# Shaping a minibinder against dihydroflavonol 4-reductase

## The starting design

The starting design was an 86-residue, three-helix minibinder modelled against dihydroflavonol 4-reductase, a plant enzyme of flavonoid biosynthesis. All structures here were predicted, and every verdict on binding was calculated from them rather than measured.

Target: MQWKKLEDGEKTYCVTGATGYIGSWLVSSLLQRGCTVHATFRNPEKVSHFLKVWPSRERLRLFRADLQEDGSFDEAIRGCDGVFHVSASMEFGVSSAIQDLDNHVKKQITDPAIGGALNVLKSCLKASATVKRVVFTSSISTLTAKDSSGKWVPVVEESCQTPVDQVLKTKASGWVYALSKLLSEEASFQFSKENGIDLISVITTTVGGPFLTPTVPSSLRVLISPLTGDPNFLPIFSSVNARMGSIALVHIEDICNAHVFLMEHVDAEGRYLCCARSCVASELTGILKKVYPSSVALRDEGVAKDLSAPSIISSKKIREIGFEFKHGVEDVINETVKSCVDCGFLPPL

Starting design: MKFSEMTKEEAEERRREILAVLEVIEFIEMKADEEGDNPFENNPLWEELHALKRQALALLAEDDPDYDELEALMARYDEVLKRLFA

The predicted pose of the binder on its target:
């Protein structure tokens, strides 16, 4: 079945979270393709940097919008052909996390995440005369490598979604982020089904490579933490590895291309896991050592043990509808390290 | 009181509870990537929260952690967290 192809300069897209890692790269990519882009952001102080690095101002329109404010996305989404919902809410309150962790997470994190996603979709519904599709940025943190009986599965795919009650019961490492993504995604699909919105979800994996953000994204600081030994990020690296027995990687260019491909593919439906390849922690640290061999100590001890038969993280579904990843794991790591050296985060090679 | 003075079940459950609470920091870091903005990055309480997490993890890594010391750290962690979000 032949997929639909974007024609240059004929589409207008809204991108939420335009100052974030994926969002800023996606804005740049869409502008290079000749699209008109409505970029939304919560904090106007973060925008000025990107105006110096994005390729065109002529097809770019800027909108301040807040996920917690109903109707704040109406102007940005009006007249758009599609919406890339990349941003996430970070509203917080004063309740005690220790004394009532479930209530704290619900009220301060997951309820705002649900509300924010629904506020964007309500604006899409108001613009249903032009908005044809919404692409939601999800995460591999919503998936599990264990089946319903608790057995380790050999292949993780889109159907391996973790039940919400299991996340709340186990509270495994990364559970707060996973719960936030699970609940907002679930609510988004339910609302879209009830209101006739065409919603596609991109399940991102660990994204790496270059970045347009003025500082190194935290996800990249996690990825290179075996090089730096950073005690704030190295435990997160180990936790990511432990969830699947491997680390699934995708290049920033590929994940952004996947967003556009799924926006424009007439047969796209449901959720799509986007992973160039998974690699075991020892392989990833081996590539890191090869790319950055300097006297900065690489610490093998912060890396979780390799599993004897780690789960494969499958992107079969997106590949079967014609998507091709351009970058492998070595590109992701090489370009991450290079970008971190170039910006001064890592010492010169 | 030491963890070895608790039942195995009590010690393991408390360890899981503490680790679950410490995940709020990782959540904030990941969400900041999505927005390109960490609202706490210049707040000294944010650095204190990270330091308390590191201390709690270090104590949990000992062969026989001091339970009273860990609970004092976690009480301070919760106080700092409340102030940060106020």
């Amino acid at each position: 079945m032949q997929w639909k192809k974007l024609e240059d300069g004929e589409k207008t897209y809204c991108v939420t979270g335009a100052t974030g890692y994926i969002g800023s790269w996606l804005v740049s990519s869409l502008l290079q393709r000749g699209c008109t882009v409505h970029a939304t952001f919560r904090n106007p102080e973060k925008v000025s940097h990107f105006l110096k690095v994005w390729p065109s101002r002529e097809r770019l329109r800027l909108f301040r919008a807040d996920l917690q404010e109903d109707g704040s996305f109406d102007e940005a989404i009006r007249g758009c052909d599609g919406v890339f919902h990349v941003s996430a809410s970070m509203e917080f309150g004063v309740s005690s996390a220790i004394q009532d962790l479930d209530n704290h997470v619900k009220k301060q994190i997951t309820d705002p995440a649900i509300g924010g996603a629904l506020n964007v979709l309500k604006s899409c519904l108001k613009a249903s005369a032009t908005v044809k599709r919404v692409v939601f940025t999800s995460s591999i943190s919503t998936l599990t490598a264990k089946d319903s009986s608790g057995k380790w599965v050999p292949v993780v795919e889109e159907s391996c979604q973790t039940p919400v009650d299991q996340v709340l019961k186990t509270k495994a490492s990364g559970w707060v982020y996973a719960l936030s993504k699970l609940l907002s995604e679930e609510a988004s699909f339910q609302f879209s089904k009830e209101n006739g919105i065409d919603l596609i979800s991109v399940i991102t994996t660990t994204v790496g490579g270059p970045f347009l953000t003025p500082t190194v994204p935290s996800s990249l600081r996690v990825l290179i933490s075996p090089l730096t030994g950073d005690p704030n990020f190295l435990p997160i690296f180990s936790s990511v590895n432990a969830r699947m027995g491997s680390i699934a990687l995708v290049h920033i260019e590929d994940i952004c291309n996947a967003h556009v491909f799924l926006m424009e593919h007439v047969d796209a439906e449901g959720r799509y896991l986007c992973c160039a390849r998974s690699c075991v922690a020892s392989e990833l640290t081996g590539i890191l050592k090869k790319v950055y061999p300097s006297s900065v100590a690489l610490r093998d001890e912060g890396v979780a043990k390799d599993l004897s038969a780690p789960s494969i993280i499958s992107s079969k579904k997106i590949r079967e509808i014609g998507f091709e990843f351009k970058h492998g794991v070595e590109d992701v790591i090489n370009e991450t390290v290079k970008s971190c050296v170039d910006c001064g985060f890592l010492p010169p090679l | 009181m030491k963890f070895s003075e608790m039942t195995k079940e009590e010690a393991e459950e408390r360890r899981r509870e503490i680790l679950a609470v410490l995940e709020v920091i990782e959540f904030i870091e990941m969400k900041a990537d999505e927005e390109g903005d960490n609202p706490f990055e210049n707040n000294p309480l944010w650095e204190e929260l990270h330091a308390l997490k590191r201390q709690a993890l270090a104590l949990l890594a000992e062969d026989d952690p001091d339970y009273d010391e860990l609970e004092a750290l976690m009480a301070r962690y919760d106080e700092v967290l409340k102030r940060l979000f106020a």

The binder's first helix ran from the target's Trp175, past Phe92 and Tyr177, to a polar region around Ser87 and Ser218. The following loop met the target's Arg42 and Lys46, the second helix touched Asn232, and the third lay against Ser96 and Ile98. Each step mutated the template, the best binder so far, and was compared with it.

## The ends of the first helix

In the first step, Glu23Ser and Glu35Ser pushed predicted binding downward. Glu23 had hydrogen-bonded to the target's Ser173 and Gly174, and Glu35 to its Ser87 and Ala88. The serines, apparently too short, lost these bonds.

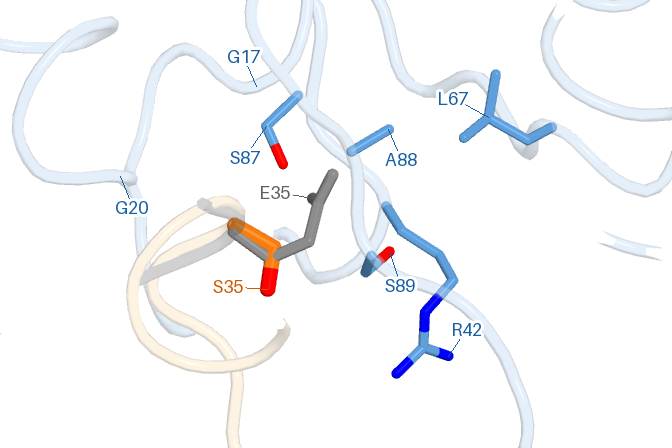
Glu35Ser near the target's Arg42, Ser87 and Ala88, with the old side chain gray, the new one orange and target residues blue. Each close-up shows one of several predicted models, with close polar atoms joined by dashes; the text follows the consensus of the predictions, so the two can differ.

Under Ala20Ile and Phe27Tyr, the modelled interface became weaker. Ile20 reached the target's Leu101 but lost alanine's backbone hydrogen bond to Trp175. Tyr27 kept the old ring's contacts and added the target's Phe92. Either mutation could have been responsible.

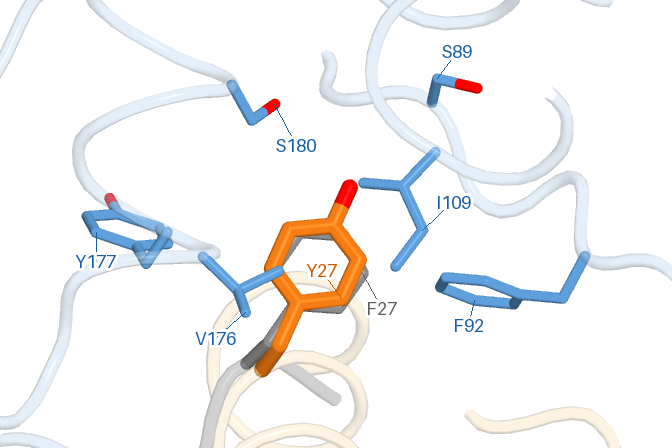
Phe27Tyr among the target's Phe92, Ile109, Val176 and Tyr177.

Bearing Ala20Ser and Glu35Tyr, the binder was predicted to bind less strongly. Ser20 lost steady contact with the target's Lys171 and Trp175. Tyr35 exchanged glutamate's hydrogen bonds for others to the target's Tyr177 and Lys181, and the binder shifted, perhaps to accommodate the ring.

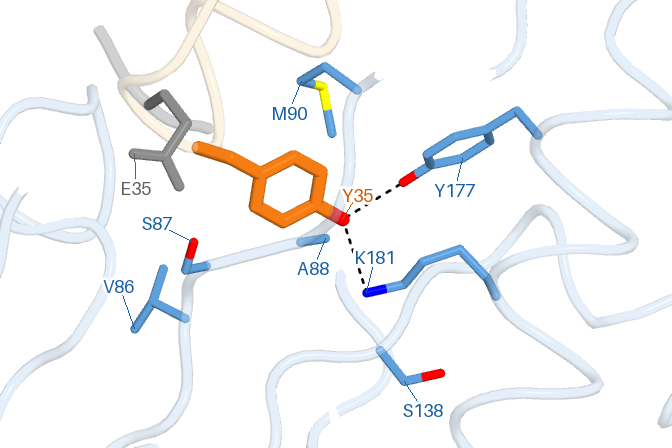
Glu35Tyr near the target's Ser87, Met90, Tyr177 and Lys181.

The complex with Glu23Asp and Ala75Glu was computed to be tighter, and this variant became the template. Where glutamate had bonded to the target's Ser173 and Gly174, the shorter aspartate bonded to the backbone of Gly174, Trp175 and Val176. Carboxylates suit the exposed amides at a helix's beginning, a plausible source of the gain. Position 75, on the third helix, only grazed the target's Ile98 before and after.

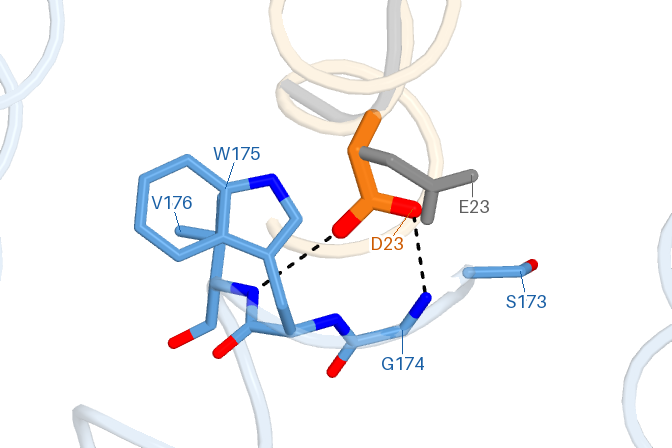
Glu23Asp beside the target's Ser173, Gly174, Trp175 and Val176.

## The first helix and its adjoining loop

The Phe27Leu and Ala32Leu variant was judged far worse in predicted binding. Leu27 retained the ring's neighbors, and Leu32 pressed against the target's Met90, but binder residues Lys31 and Phe40 lost contact with Met90 and Phe92, respectively. Lost aromatic surface or crowding at position 32 may have mattered.

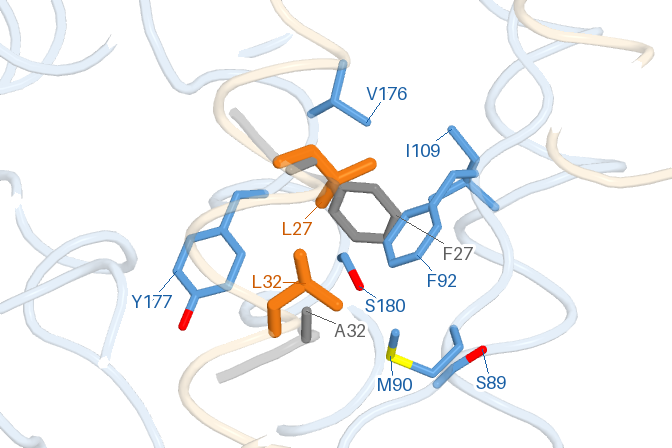
Phe27Leu and Ala32Leu near the target's Met90, Phe92 and Tyr177.

Gly36Glu and Leu81Lys likely made a much looser binder, according to the prediction. Both positions had been marginal contacts. Now the loop's Glu36 bonded to the target's Ser87 and the third helix's Lys81 lay against Phe92, but the binder moved, and its Glu29 left the target's Phe233. New contacts had come at the expense of established ones.

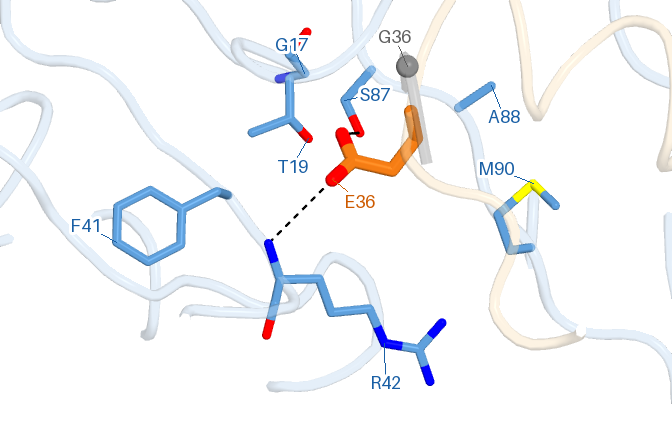
Gly36Glu near the target's Thr19, Ser87 and Met90, with the old binder laid onto the new pose.

Together, Ala32Gly and Asp33Ile drove computed binding sharply down. Asp33 had hydrogen-bonded to the target's Tyr21 and the backbone around Ser218. Ile33 instead made nonpolar contacts with Val222 and Ile236 in a shifted pose. Gly32 scarcely met the target and may have loosened the helix.

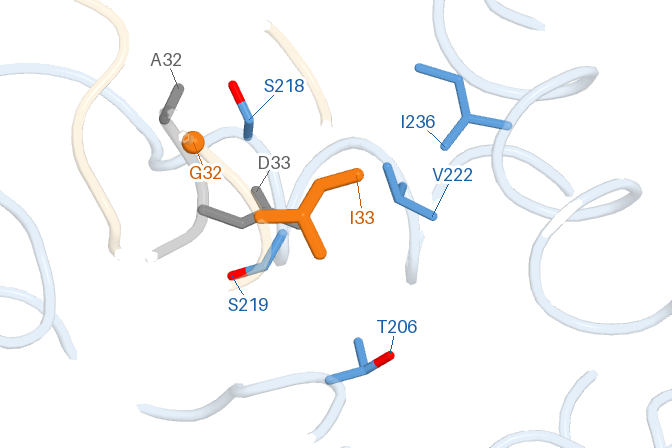
Asp33Ile and Ala32Gly near the target's Ser218, Ser219, Val222 and Ile236, with the old binder laid onto the new pose.

With Asp23Asn and Ala86Val, the predicted interface grew much weaker. Asparagine, similar in size but neutral, abandoned the target's Gly174–Val176 backbone for Lys171 and Ser173, suggesting that charge mattered here. The terminal Val86 lost alanine's faint contact with the target's Val94.

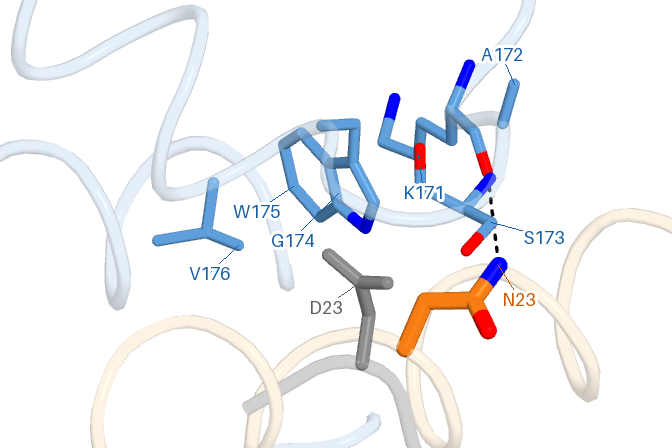
Asp23Asn beside the target's Lys171 through Val176.

Carrying Glu34Tyr and Asp37Thr, the binder was expected to bind far less strongly. Tyr34 still rested on the target's Tyr177 but lost glutamate's hydrogen bond to it and the salt bridge with Lys181. Thr37 gave up aspartate's salt bridge with the target's Arg42. This basic patch appeared to prefer acidic partners.

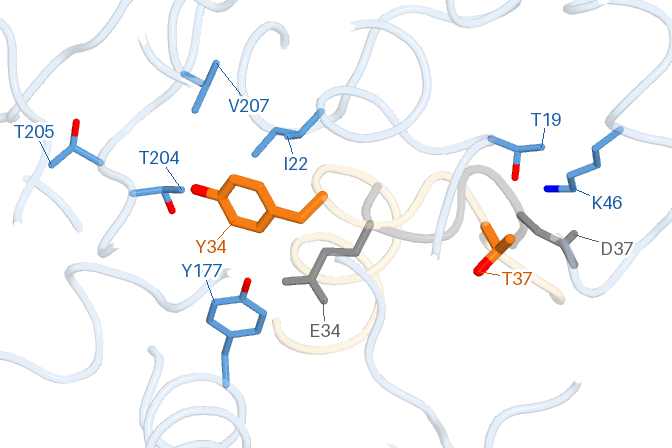
Glu34Tyr and Asp37Thr near the target's Thr19, Lys46 and Tyr177.

## The nonpolar face and its borders

The Glu26Phe and Phe27Tyr complex was predicted to be tighter and replaced the template. Glu26 had leaned on the target's Ile236, whereas phenylalanine also covered Gly174, Val222 and Phe233, a largely nonpolar surface suited to a ring. Tyr27 added contacts with the target's Phe92 and Ser180. Because tyrosine had also appeared in a weaker variant, its own contribution remained uncertain.

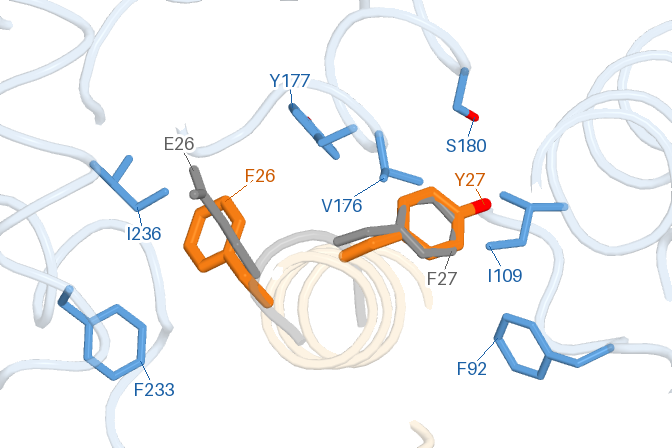
Glu26Phe and Phe27Tyr near the target's Phe92, Tyr177, Phe233 and Ile236.

Against this template, the predicted binding of the Asp23Met and Asp33Glu variant was judged far worse. Met23 merely touched the target's Ser173, forfeiting aspartate's bonds to the backbone. Glu33 kept much of the network around the target's Ser218, making position 23 the likelier cause.

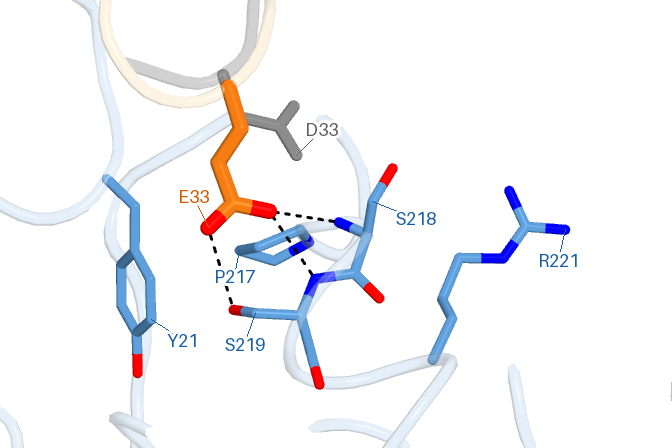
Asp33Glu beside the target's Tyr21, Pro217, Ser218 and Ser219.

Val21Tyr and Asp78Phe made what was probably a looser binder in the model. Tyr21 kept the target's Leu101 but lost Ile98. On the third helix, Phe78 still touched Ile98 but could not reproduce aspartate's hydrogen bonds to the target's Ser96 and the backbone of Ala97 and Ile98.

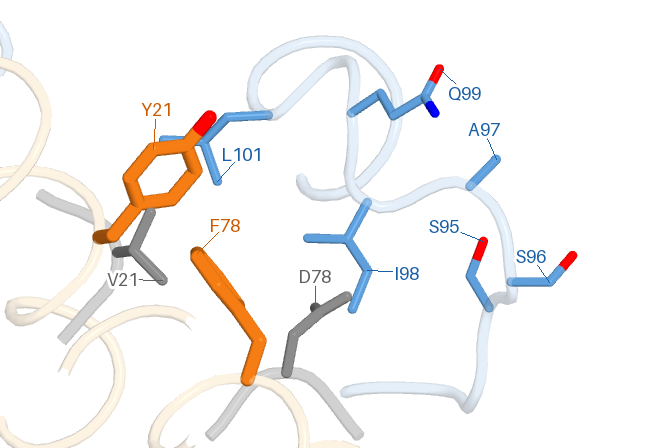
Val21Tyr and Asp78Phe near the target's Ser96, Ile98 and Leu101.

Asp23Glu and Met30Leu sent predicted binding steeply downward. Glutamate resumed its original contacts, losing the bonds to the target's Trp175 and Val176, so charge alone seemed insufficient. Branched Leu30 kept the target's Tyr177 but, unlike methionine, did not reach Ser218.

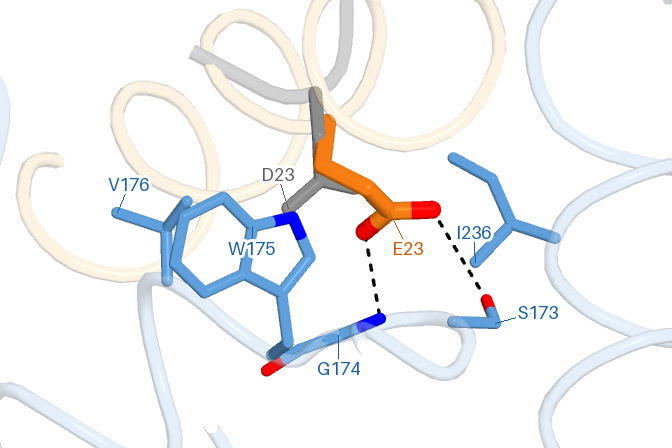
Asp23Glu beside the target's Ser173 through Val176.

Under Gly36His and Met74Leu, the computed interface became much weaker. His36 lost glycine's backbone hydrogen bond to the target's Thr19, while position 74 stayed at the fringe of Ile98. Both replacements of Gly36 had accompanied large losses, suggesting that the turn needed glycine's flexibility or small size.

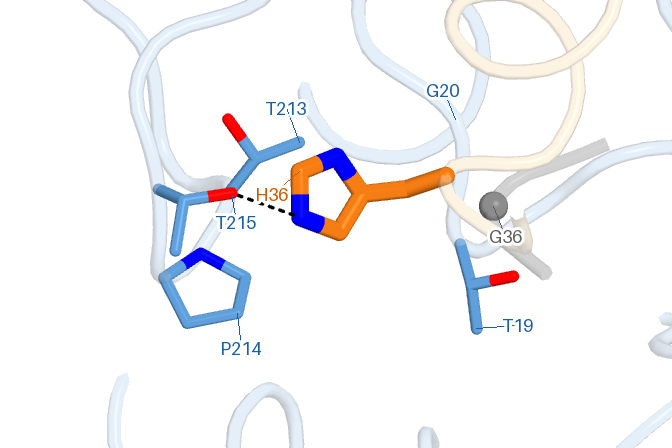
Gly36His near the target's Thr19 and Gly20.

With Val24Ile and Lys31Ala, the binder was predicted to bind more strongly and became the template. Lys31 had touched the target's Ala88, Met90 and Tyr177 and bonded to Ser180, but had also held its positive charge near Lys181. Alanine surrendered those contacts yet plausibly relieved the repulsion, and the binder's Ala32 settled against Met90. Ile24, like valine, only brushed the target.

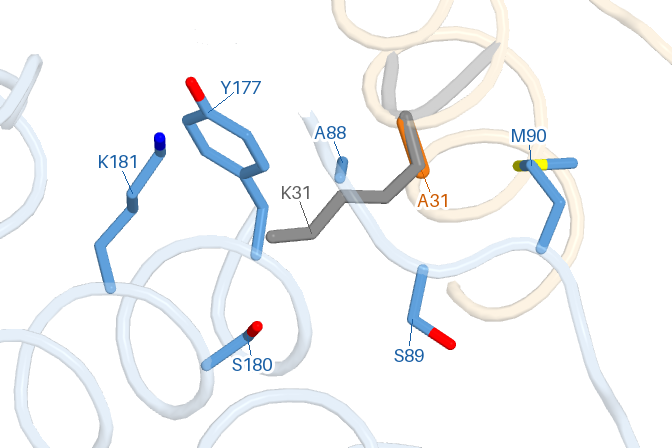
Lys31Ala near the target's Ala88, Met90, Ser180 and Lys181.

## The assembled interface

The best design overall combined Glu23Asp, Val24Ile, Glu26Phe, Phe27Tyr, Lys31Ala and Ala75Glu. Its interface was confidently modelled, and its predicted binding far exceeded that of the starting design.

Final design: MKFSEMTKEEAEERRREILAVLDIIFYIEMAADEEGDNPFENNPLWEELHALKRQALALLAEDDPDYDELEALMERYDEVLKRLFA

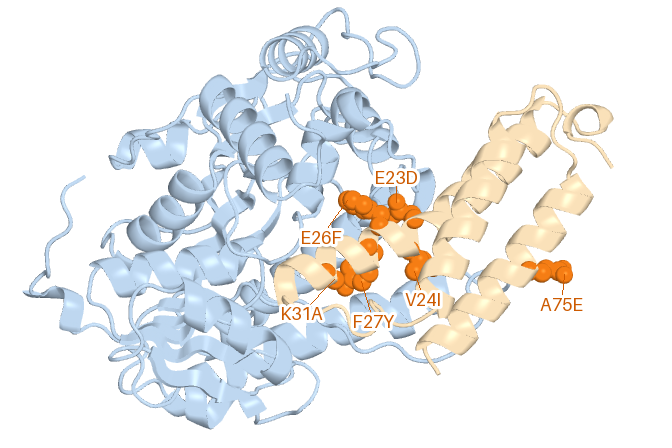
The final complex, with the target pale blue, the binder pale orange and the mutated side chains as orange spheres.

## What the target wants

Because mutations came in pairs, single-position preferences remained inferences. The predictions favored a first helix with a nonpolar middle: Phe26 against the target's Val222, Phe233 and Ile236, an aromatic residue at 27 beside Ile109 and Tyr177, and Met30, with small side chains at 20, 31 and 32.

Around that center, they favored precisely placed acids on the binder: Asp23 at the target's Gly174–Val176 backbone, Asp33 at Ser218, Glu34 at Lys181, Glu35 at Ser87, Asp37 at Arg42 and Asp78 at Ser96–Ile98. They disfavored neutralizing these acids, lengthening Asp23, replacing Gly36, and placing positive charge beside the target's Lys181.